Designing a nanobody against the Prp protease: a worked example

The target was the ribosomal-processing cysteine protease Prp from an unclassified Dehalobacter, an enzyme that trims a ribosomal protein. The face considered here poses a mixed chemical problem. An exposed strand offers backbone groups for hydrogen bonding, and beside it lie tyrosines and small aliphatic side chains that suit nonpolar contact. Around these sit histidines, serines and charged residues of both signs. A binder must cover the greasy parts without leaving polar groups stranded or placing like charges together. The binder was a nanobody, a single antibody domain that makes most of its contacts through three loops, CDR1, CDR2 and CDR3.

Both the structures and the outcomes described here were computed by a prediction model; nothing was measured in an assay, and whether any of these designs truly binds is unknown.

Target sequence: MIKVSVSNNGFSVHGHANFKPYGEDIVCSAVSAITQSIANGLYKFCDASYASHEGLLAVYVSNPDDCCKALLFSLRYGLQQIQKEFPEYLSLTEVWDCA
Starting binder sequence: QVQLVESGGGLVQAGGSLRLSCAASGNISSLNVTGWYRQTPGSQRELVATIIRGNPIFAGNTNYVDSVKGRFTISGDNAKNTVYLQMSSLKPEDTAVYYCNLVEFSRIPGYNPNYWGQGTQVTVSS

Residues are numbered sequentially along each chain, not by an antibody scheme.

In the starting model, CDR3 of the binder did much of the work. Its Phe105 lay against target residues Ser49, Tyr50, Ala51, Ala58 and Tyr60, its Ser106 paired backbone to backbone with target Tyr50, and its Arg107 formed a salt bridge with target Asp47. From CDR2, Thr50 hydrogen-bonded to target His14, while Phe58 covered target Gly10 and Phe11. From CDR1, Leu31 and Val33 touched target Tyr60 and Leu56. This design was the first reference. Each mutant was compared with the reference of the moment and replaced it only if predicted to be better.

The first mutant carried F105W, in CDR3. Within the binding region of the binder, this mutation was predicted to have a neutral influence on binding to the target, and the reference stayed. Trp105 kept all of the contacts of Phe105 and added target Val59. Elsewhere, binder Arg45 gained a salt bridge with target Glu54 and Leu47 met target Gly55, while Arg107 no longer touched target Ser49. One aromatic ring system had replaced another, which probably explains why so little changed.

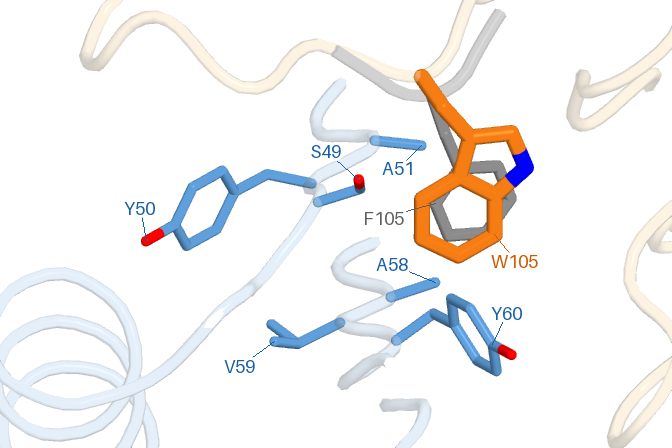
Close-up of F105W, with the old side chain in gray, the new one in orange and target residues Ser49, Tyr50, Ala51, Ala58, Val59 and Tyr60 in blue. Here and below, any dashes link polar atoms that lie close in one sampled model; only those that persist from model to model count as bonds in the text.

The next mutant combined L31E in CDR1, P56A in CDR2 and N101Q in CDR3. Per the model, binding moved neither up nor down relative to the reference, which was kept. Leu31 had rested on target Tyr60; Glu31 found no lasting partner. Position 56 had no steady contact before or after. Gln101 hydrogen-bonded to and packed against target His53, which Asn101 had only grazed. Binder Arg107 also gained a hydrogen bond to target Ser62, but Phe105 lost its contact with Tyr60. These gains and losses may have offset one another, though the three mutations were not tested apart.

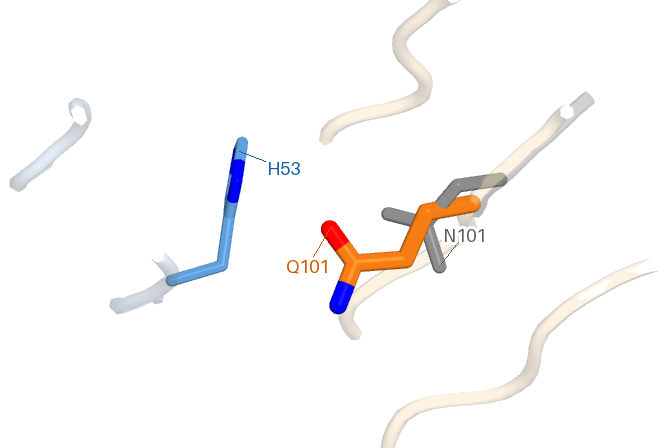
Close-up of N101Q, with target residue His53.

Three CDR3 mutations came next: F105I, S106E and N112G. Should they be adopted together, the model expected the target to be held far more weakly, so the reference remained. Before the change, Phe105 covered the patch around target Tyr50 and Tyr60, Ser106 made its backbone pairing with Tyr50, and the Asn112 side chain hydrogen-bonded to the backbone of Tyr50 and touched Ala51. The model could not place the new residues with confidence, so their contacts cannot be read. Ile105 is not aromatic and Gly112 has no side chain to replace that of Asn112; either loss may have contributed, but the blame cannot be divided.

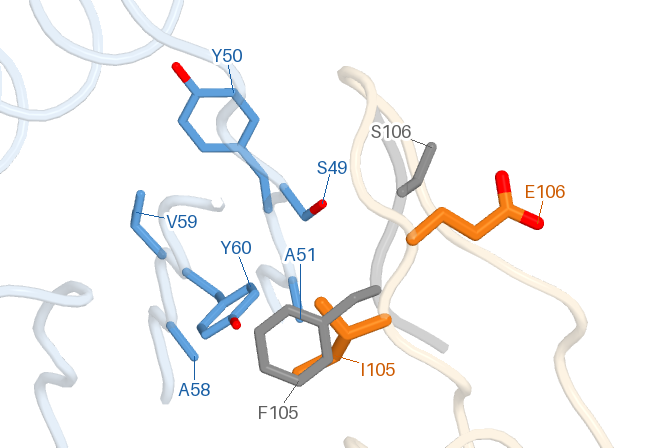
Close-up of F105I and S106E, with target residues Ser49, Tyr50, Ala51, Ala58, Val59 and Tyr60.

Another triple mutant joined F58Q in CDR2 to G110L and Y111M in CDR3. Honestly, it looked like a wash in the predictions, and the reference was unchanged. Phe58 had covered target Gly10 and Phe11, whereas the polar Gln58 settled on nothing. Gly110 lost its backbone hydrogen bond to target Tyr50, and Met111 lacked even the slight contact that Tyr111 had made there. The backbone bond from Ile108 to Tyr50 and the contact of Arg107 with Ser49 also disappeared, while Pro109 gained a contact with Tyr50. So many losses would suggest a weaker design; the contacts do not explain the neutral result.

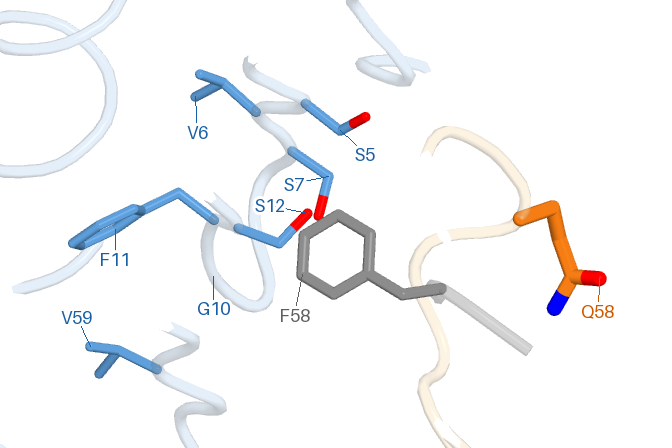
Close-up of F58Q, with target residues Ser5, Val6, Ser7, Gly10, Phe11, Ser12 and Val59.

I108L followed, a single mutation in CDR3. Against the target, this mutant was predicted to perform on par with the reference, which it did not replace. The backbone of Ile108 had hydrogen-bonded to target Tyr50, and Leu108 made no steady contact. The two side chains are alike in size and greasiness, and the lost bond apparently counted for little in the model.

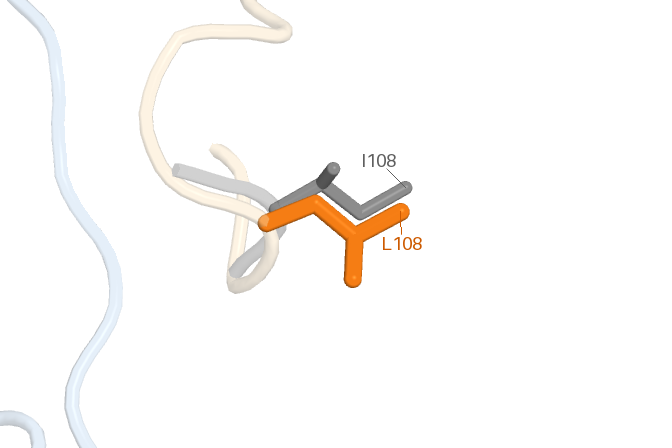
Close-up of I108L, where no target residue is close enough to be drawn.

T50A changed a polar CDR2 residue to a small nonpolar one. Within the binding region, the mutation was predicted to favor binding to the target, and this mutant became the new reference. Thr50 had hydrogen-bonded to target His14; Ala50 only brushed His53. In exchange, binder Ile52 met target Leu56, Asn55 hydrogen-bonded to Tyr60, and Ile57 reached Tyr60 as well. Phe58 left Gly10 and Phe11, and binder Lys69 no longer sat near the like-charged Lys3. The smaller side chain may have let CDR2 settle into this arrangement, at the price of one hydrogen bond.

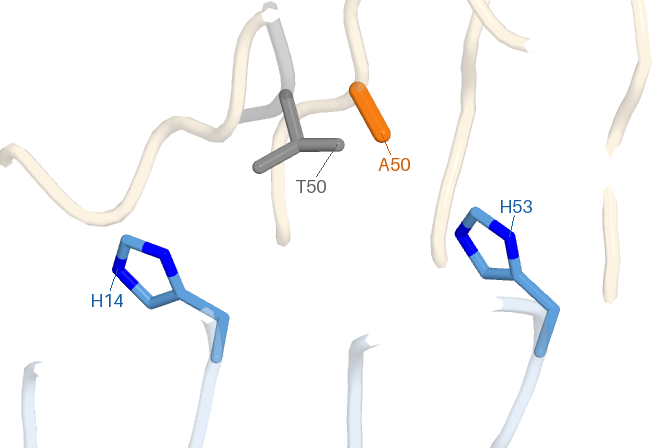
Close-up of T50A, with target residues His14 and His53.

On this new reference, V103L, E104P and I108P were introduced together in CDR3. Per the model, binding moved upward, and the triple mutant became the reference. Val103 had only skimmed target Ser52, while Leu103 packed against Ala51, Ser52 and His53. Residue 104 stayed at the margin of Tyr50 and Ala51 in both forms. Ile108 had offered a backbone hydrogen bond to target Tyr43; Pro108 instead lay against Tyr43 and Tyr50. Ser106 also gained contact with Tyr50, though the Asn112 side chain lost its hydrogen bond to that residue's backbone. Greater nonpolar contact is a plausible reason for the gain, but the mutant does not show which mutation supplied it.

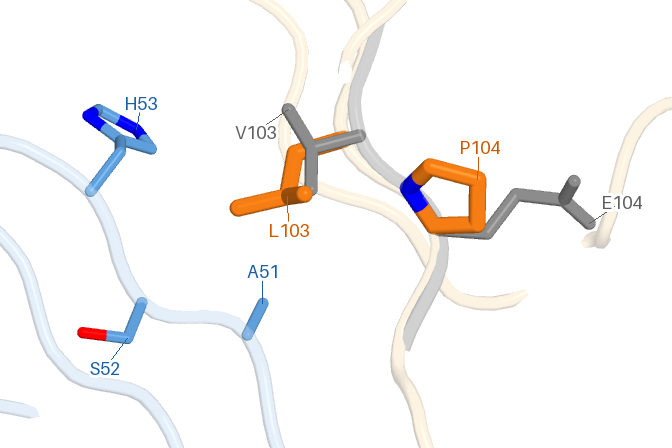
Close-up of V103L and E104P, with target residues Ala51, Ser52 and His53.

I57Y replaced an aliphatic CDR2 residue with a larger aromatic one. Should it be adopted, the target was expected to be held more weakly, and the reference stood. Ile57 had touched target Asn9 and Tyr60; Tyr57 kept only Asn9. Binder Asn61 lost its hydrogen bond to target Ser12, while Asn114 gained one to His53. The bulkier side chain probably suited this spot less well, since it gave up the nonpolar contact with Tyr60.

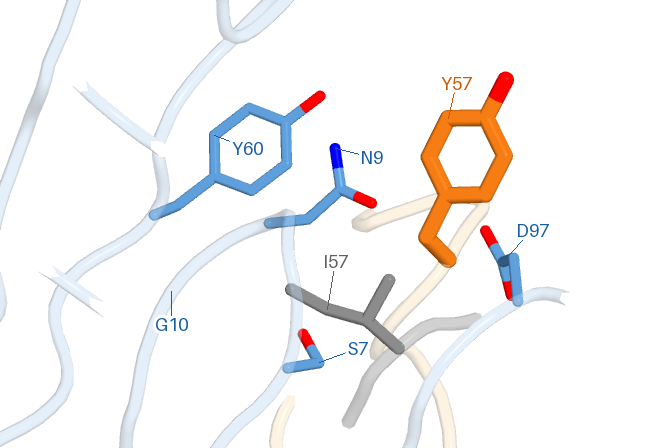
Close-up of I57Y, with target residues Ser7, Asn9, Gly10, Tyr60 and Asp97.

P104M tested one of the newly acquired CDR3 prolines alone. Honestly, the mutant looked like a step backward in the predictions, and Pro104 was retained. Both side chains merely skirted target Tyr50 and Ala51. Around them, the Asn112 side chain regained its hydrogen bond to the backbone of Tyr50, but Ser106 lost its packing against the same residue. The direct contacts of residue 104 do not account for the result; a flexible side chain in place of a rigid one may matter.

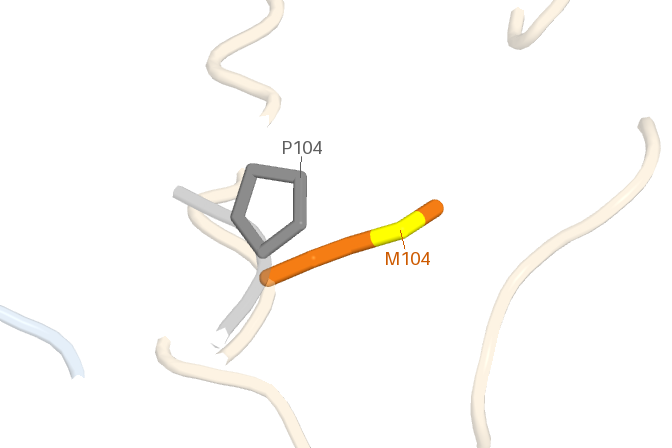
Close-up of P104M, where no target residue is close enough to be drawn.

L103G, P104E and P108I then altered the same three CDR3 positions at once. Against the target, this mutant was predicted to perform far worse than the reference, which was kept. Leu103 had packed on target Ala51, Ser52 and His53, and Pro108 on Tyr43 and Tyr50. None of the replacements was placed confidently, so no new contacts can be described. Gly103 has no side chain with which to cover the patch that Leu103 had covered, a likely part of the loss, but the three effects remain entangled.

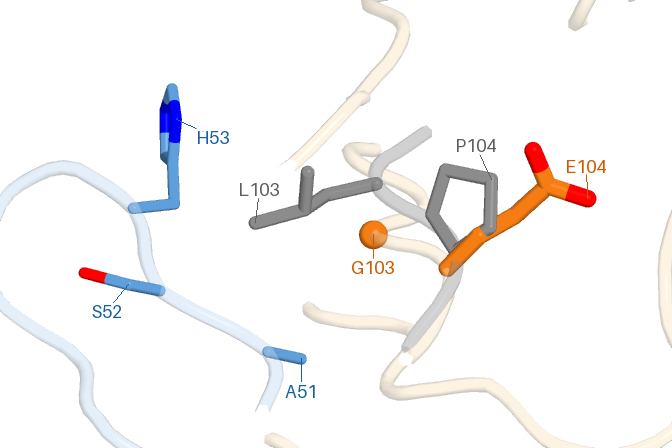
Close-up of L103G and P104E, with target residues Ala51, Ser52 and His53.

F58L returned to CDR2. Within the binding region, it was predicted to disfavor binding to the target, so Phe58 stayed. In the reference of that stage, Phe58 packed on target Tyr60. Leu58 merely skimmed Ser7, Gly10, Phe11 and Val59, and the neighboring contacts faded too: Asn55 lost its hydrogen bond to Tyr60, and Ile57 its packing there. Leucine lacks an aromatic ring to set against Tyr60, which may be why the contact was lost.

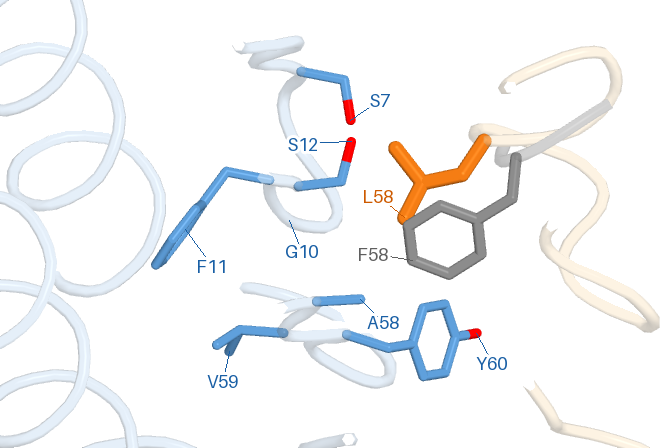
Close-up of F58L, with target residues Ser7, Gly10, Phe11, Ser12, Ala58, Val59 and Tyr60.

P56R placed a positive charge in CDR2. Per the model, binding moved upward relative to the reference, and this mutant took its place. Pro56 had made no steady contact with the target, whereas Arg56 formed a salt bridge with target Asp97. The pairing of opposite charges is the likely reason for the gain.

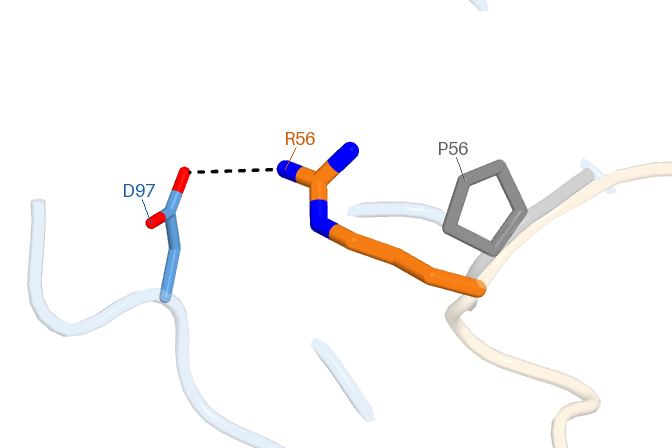
Close-up of P56R, with target residue Asp97.

R107K exchanged one positively charged CDR3 residue for another. Should it be adopted, the target was expected to be held equally tightly, and the reference did not change. Arg107 had bridged to target Asp47; Lys107 kept that salt bridge and also touched Ser49. Binder Lys69 again came near target Lys3, an unfavorable pairing of like charges. Retention of the positive charge at 107 probably explains the even result.

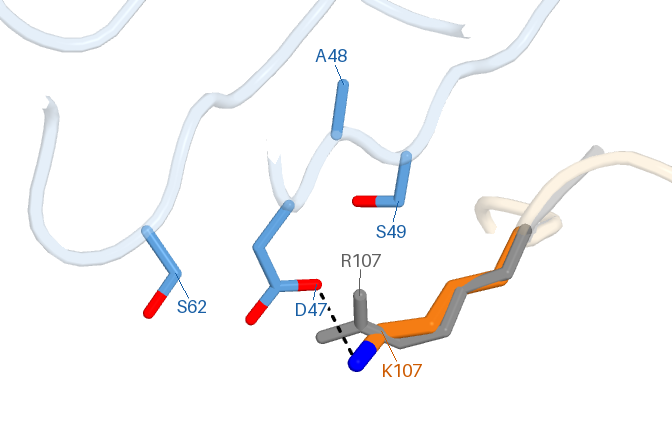
Close-up of R107K, with target residues Asp47, Ala48, Ser49 and Ser62.

F58V tried a smaller aliphatic residue in CDR2. Honestly, the mutant looked like a step backward by the model's estimate, and Phe58 was kept. Phe58 now packed on target Ser12, Ala58 and Tyr60, while Val58 only grazed Ser7 and Asn9. The whole pose shifted. Binder Tyr37 met target His53, Ala59 met Val95, and Asp66 bridged to Lys3, but Asn55 lost both its hydrogen bond to and its packing on Tyr60, and Ile57 left Asn9. Valine was probably too small to fill the place of the ring.

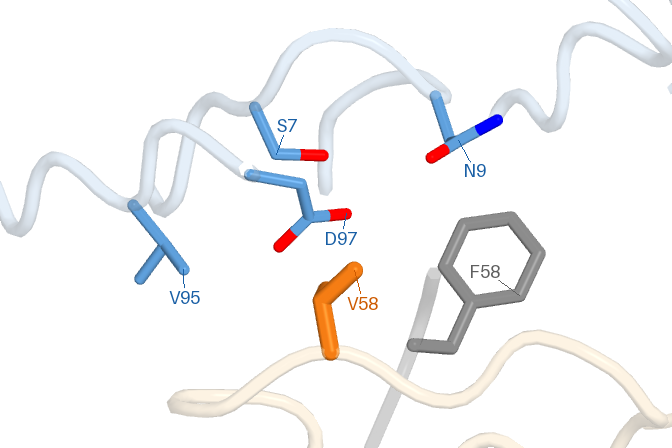
Close-up of F58V, with the old binder laid onto the new pose and target residues Ser7, Asn9, Val95 and Asp97.

The next mutant combined R56P in CDR2 with S106R and G110P in CDR3. Against the target, it was predicted to perform worse than the reference, which was retained. Pro56 gave up the salt bridge of Arg56 with target Asp97. Arg106 preserved the backbone pairing with Tyr50 but not the packing of Ser106, and residue 110 grazed Tyr50 in either form. Leu103 gained Ser52 and Phe105 gained Val59. Loss of the charge pair is a reasonable explanation in part, though the other two mutations may have contributed.

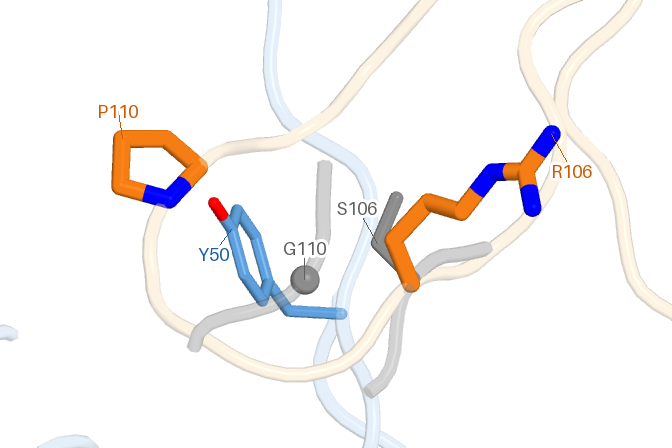
Close-up of S106R and G110P, with target residue Tyr50.

F58W enlarged the aromatic group in CDR2. Within the binding region, it was predicted to disfavor binding to the target, and the reference remained. Phe58 had packed on target Ser12, Ala58 and Tyr60; Trp58 packed on Gly10, Phe11, Val59 and Tyr60. Phe105 also gained Val59, and Gly110 formed a backbone hydrogen bond to Tyr50. Against these, Ile57 lost Gly10 and Asn61 lost its packing on His14. The tally of contacts does not explain the decline, although the larger side chain may simply have fitted less well.

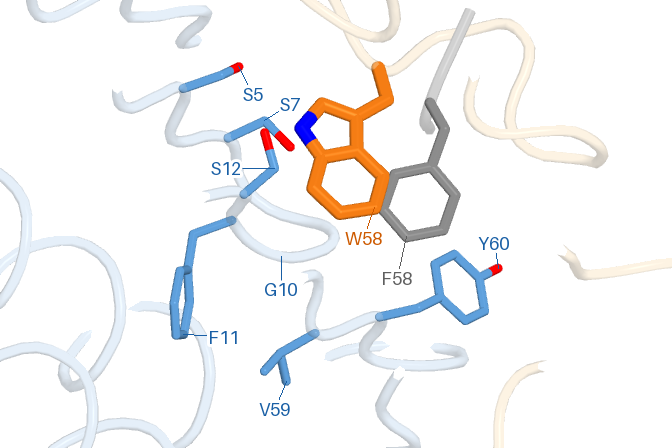
Close-up of F58W, with the old binder laid onto the new pose and target residues Ser5, Ser7, Gly10, Phe11, Ser12, Val59 and Tyr60.

R107F removed the positive charge from CDR3 position 107. Per the model, binding moved sharply downward relative to the reference, and Arg107 was kept. Its salt bridge with target Asp47 vanished, and Phe107 packed on target Tyr43 instead. Pro109 also reached Tyr43, Leu103 gained Ser52 and Phe105 gained Val59, but Pro108 lost both Tyr43 and Tyr50, and Ser106 lost its packing on Tyr50. An uncharged ring cannot replace a charge opposite an aspartate, which is probably the main reason for the fall.

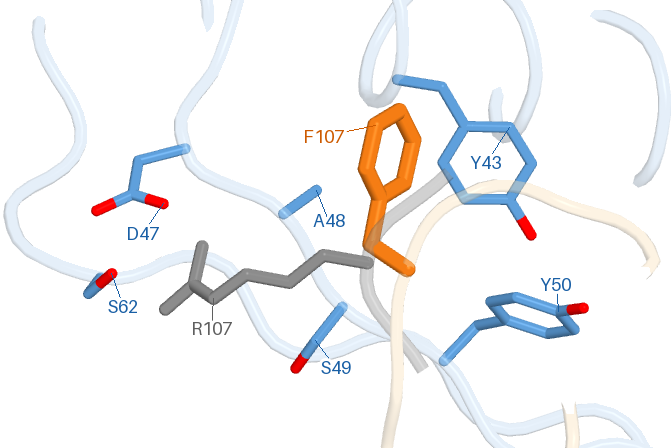
Close-up of R107F, with target residues Tyr43, Asp47, Ala48, Ser49, Tyr50 and Ser62.

The best design overall was therefore the P56R mutant, which also carried T50A, V103L, E104P and I108P. It was predicted to be far better than the starting design, with moderate confidence in its modelled interface.

Final binder sequence: QVQLVESGGGLVQAGGSLRLSCAASGNISSLNVTGWYRQTPGSQRELVAAIIRGNRIFAGNTNYVDSVKGRFTISGDNAKNTVYLQMSSLKPEDTAVYYCNLLPFSRPPGYNPNYWGQGTQVTVSS

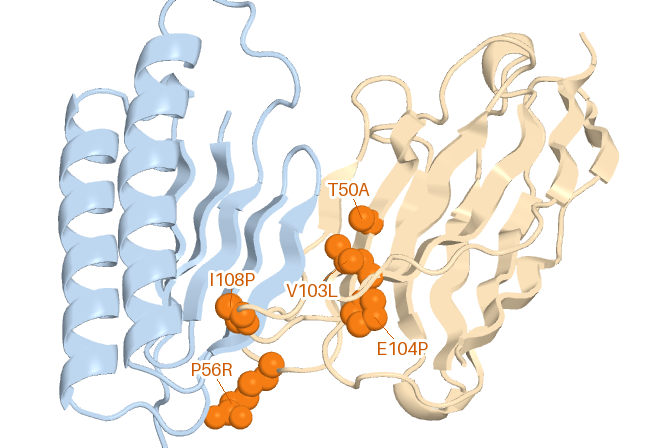
The whole final complex, with the target in pale blue, the binder in pale orange and the side chains that differ from the start as orange spheres.

What, then, does this target want from a binder? The predictions favor a positive charge at binder position 107, opposite target Asp47: arginine and lysine served equally, and phenylalanine was far worse. They also favor arginine at 56, facing target Asp97. It was better than proline when tested alone, and the return to proline coincided with a loss, though in company with two other mutations.

At position 58, phenylalanine is the favored choice in the later designs, where it packed near target Tyr60. Leucine, valine and tryptophan were each predicted to be worse there. Glutamine was neutral, but only in the starting design and alongside two other changes, so the demand for phenylalanine may depend on the rest of the loop. At 105, an aromatic residue suits the patch around target Tyr50, Ala51, Ala58 and Tyr60. Phenylalanine and tryptophan were equivalent, while isoleucine appeared only in a triple mutant that fared far worse.

Elsewhere in CDR2, a small alanine at 50 was preferred to threonine, and isoleucine at 57 to tyrosine. In CDR3, leucine at 103 and proline at 108 gave nonpolar contact in a mutant that improved, but neither was tested alone in that setting. Proline at 104 was preferred to methionine, for reasons the contacts do not show. The backbone pairing of residue 106 with target Tyr50 persisted in the final design, and it survived a change of side chain to arginine.

The predictions advise against removing the charge at 107, altering Phe58 in the final setting, or enlarging residue 57. They also counsel caution about changing several CDR3 residues at once, since two such triple mutants were far worse, although one was better and the culprits were never isolated. Finally, a new contact is not in itself an improvement: Gln101 gained a hydrogen bond to target His53 in a mutant predicted to be no better, and Trp58 touched more of the target in one predicted to be worse.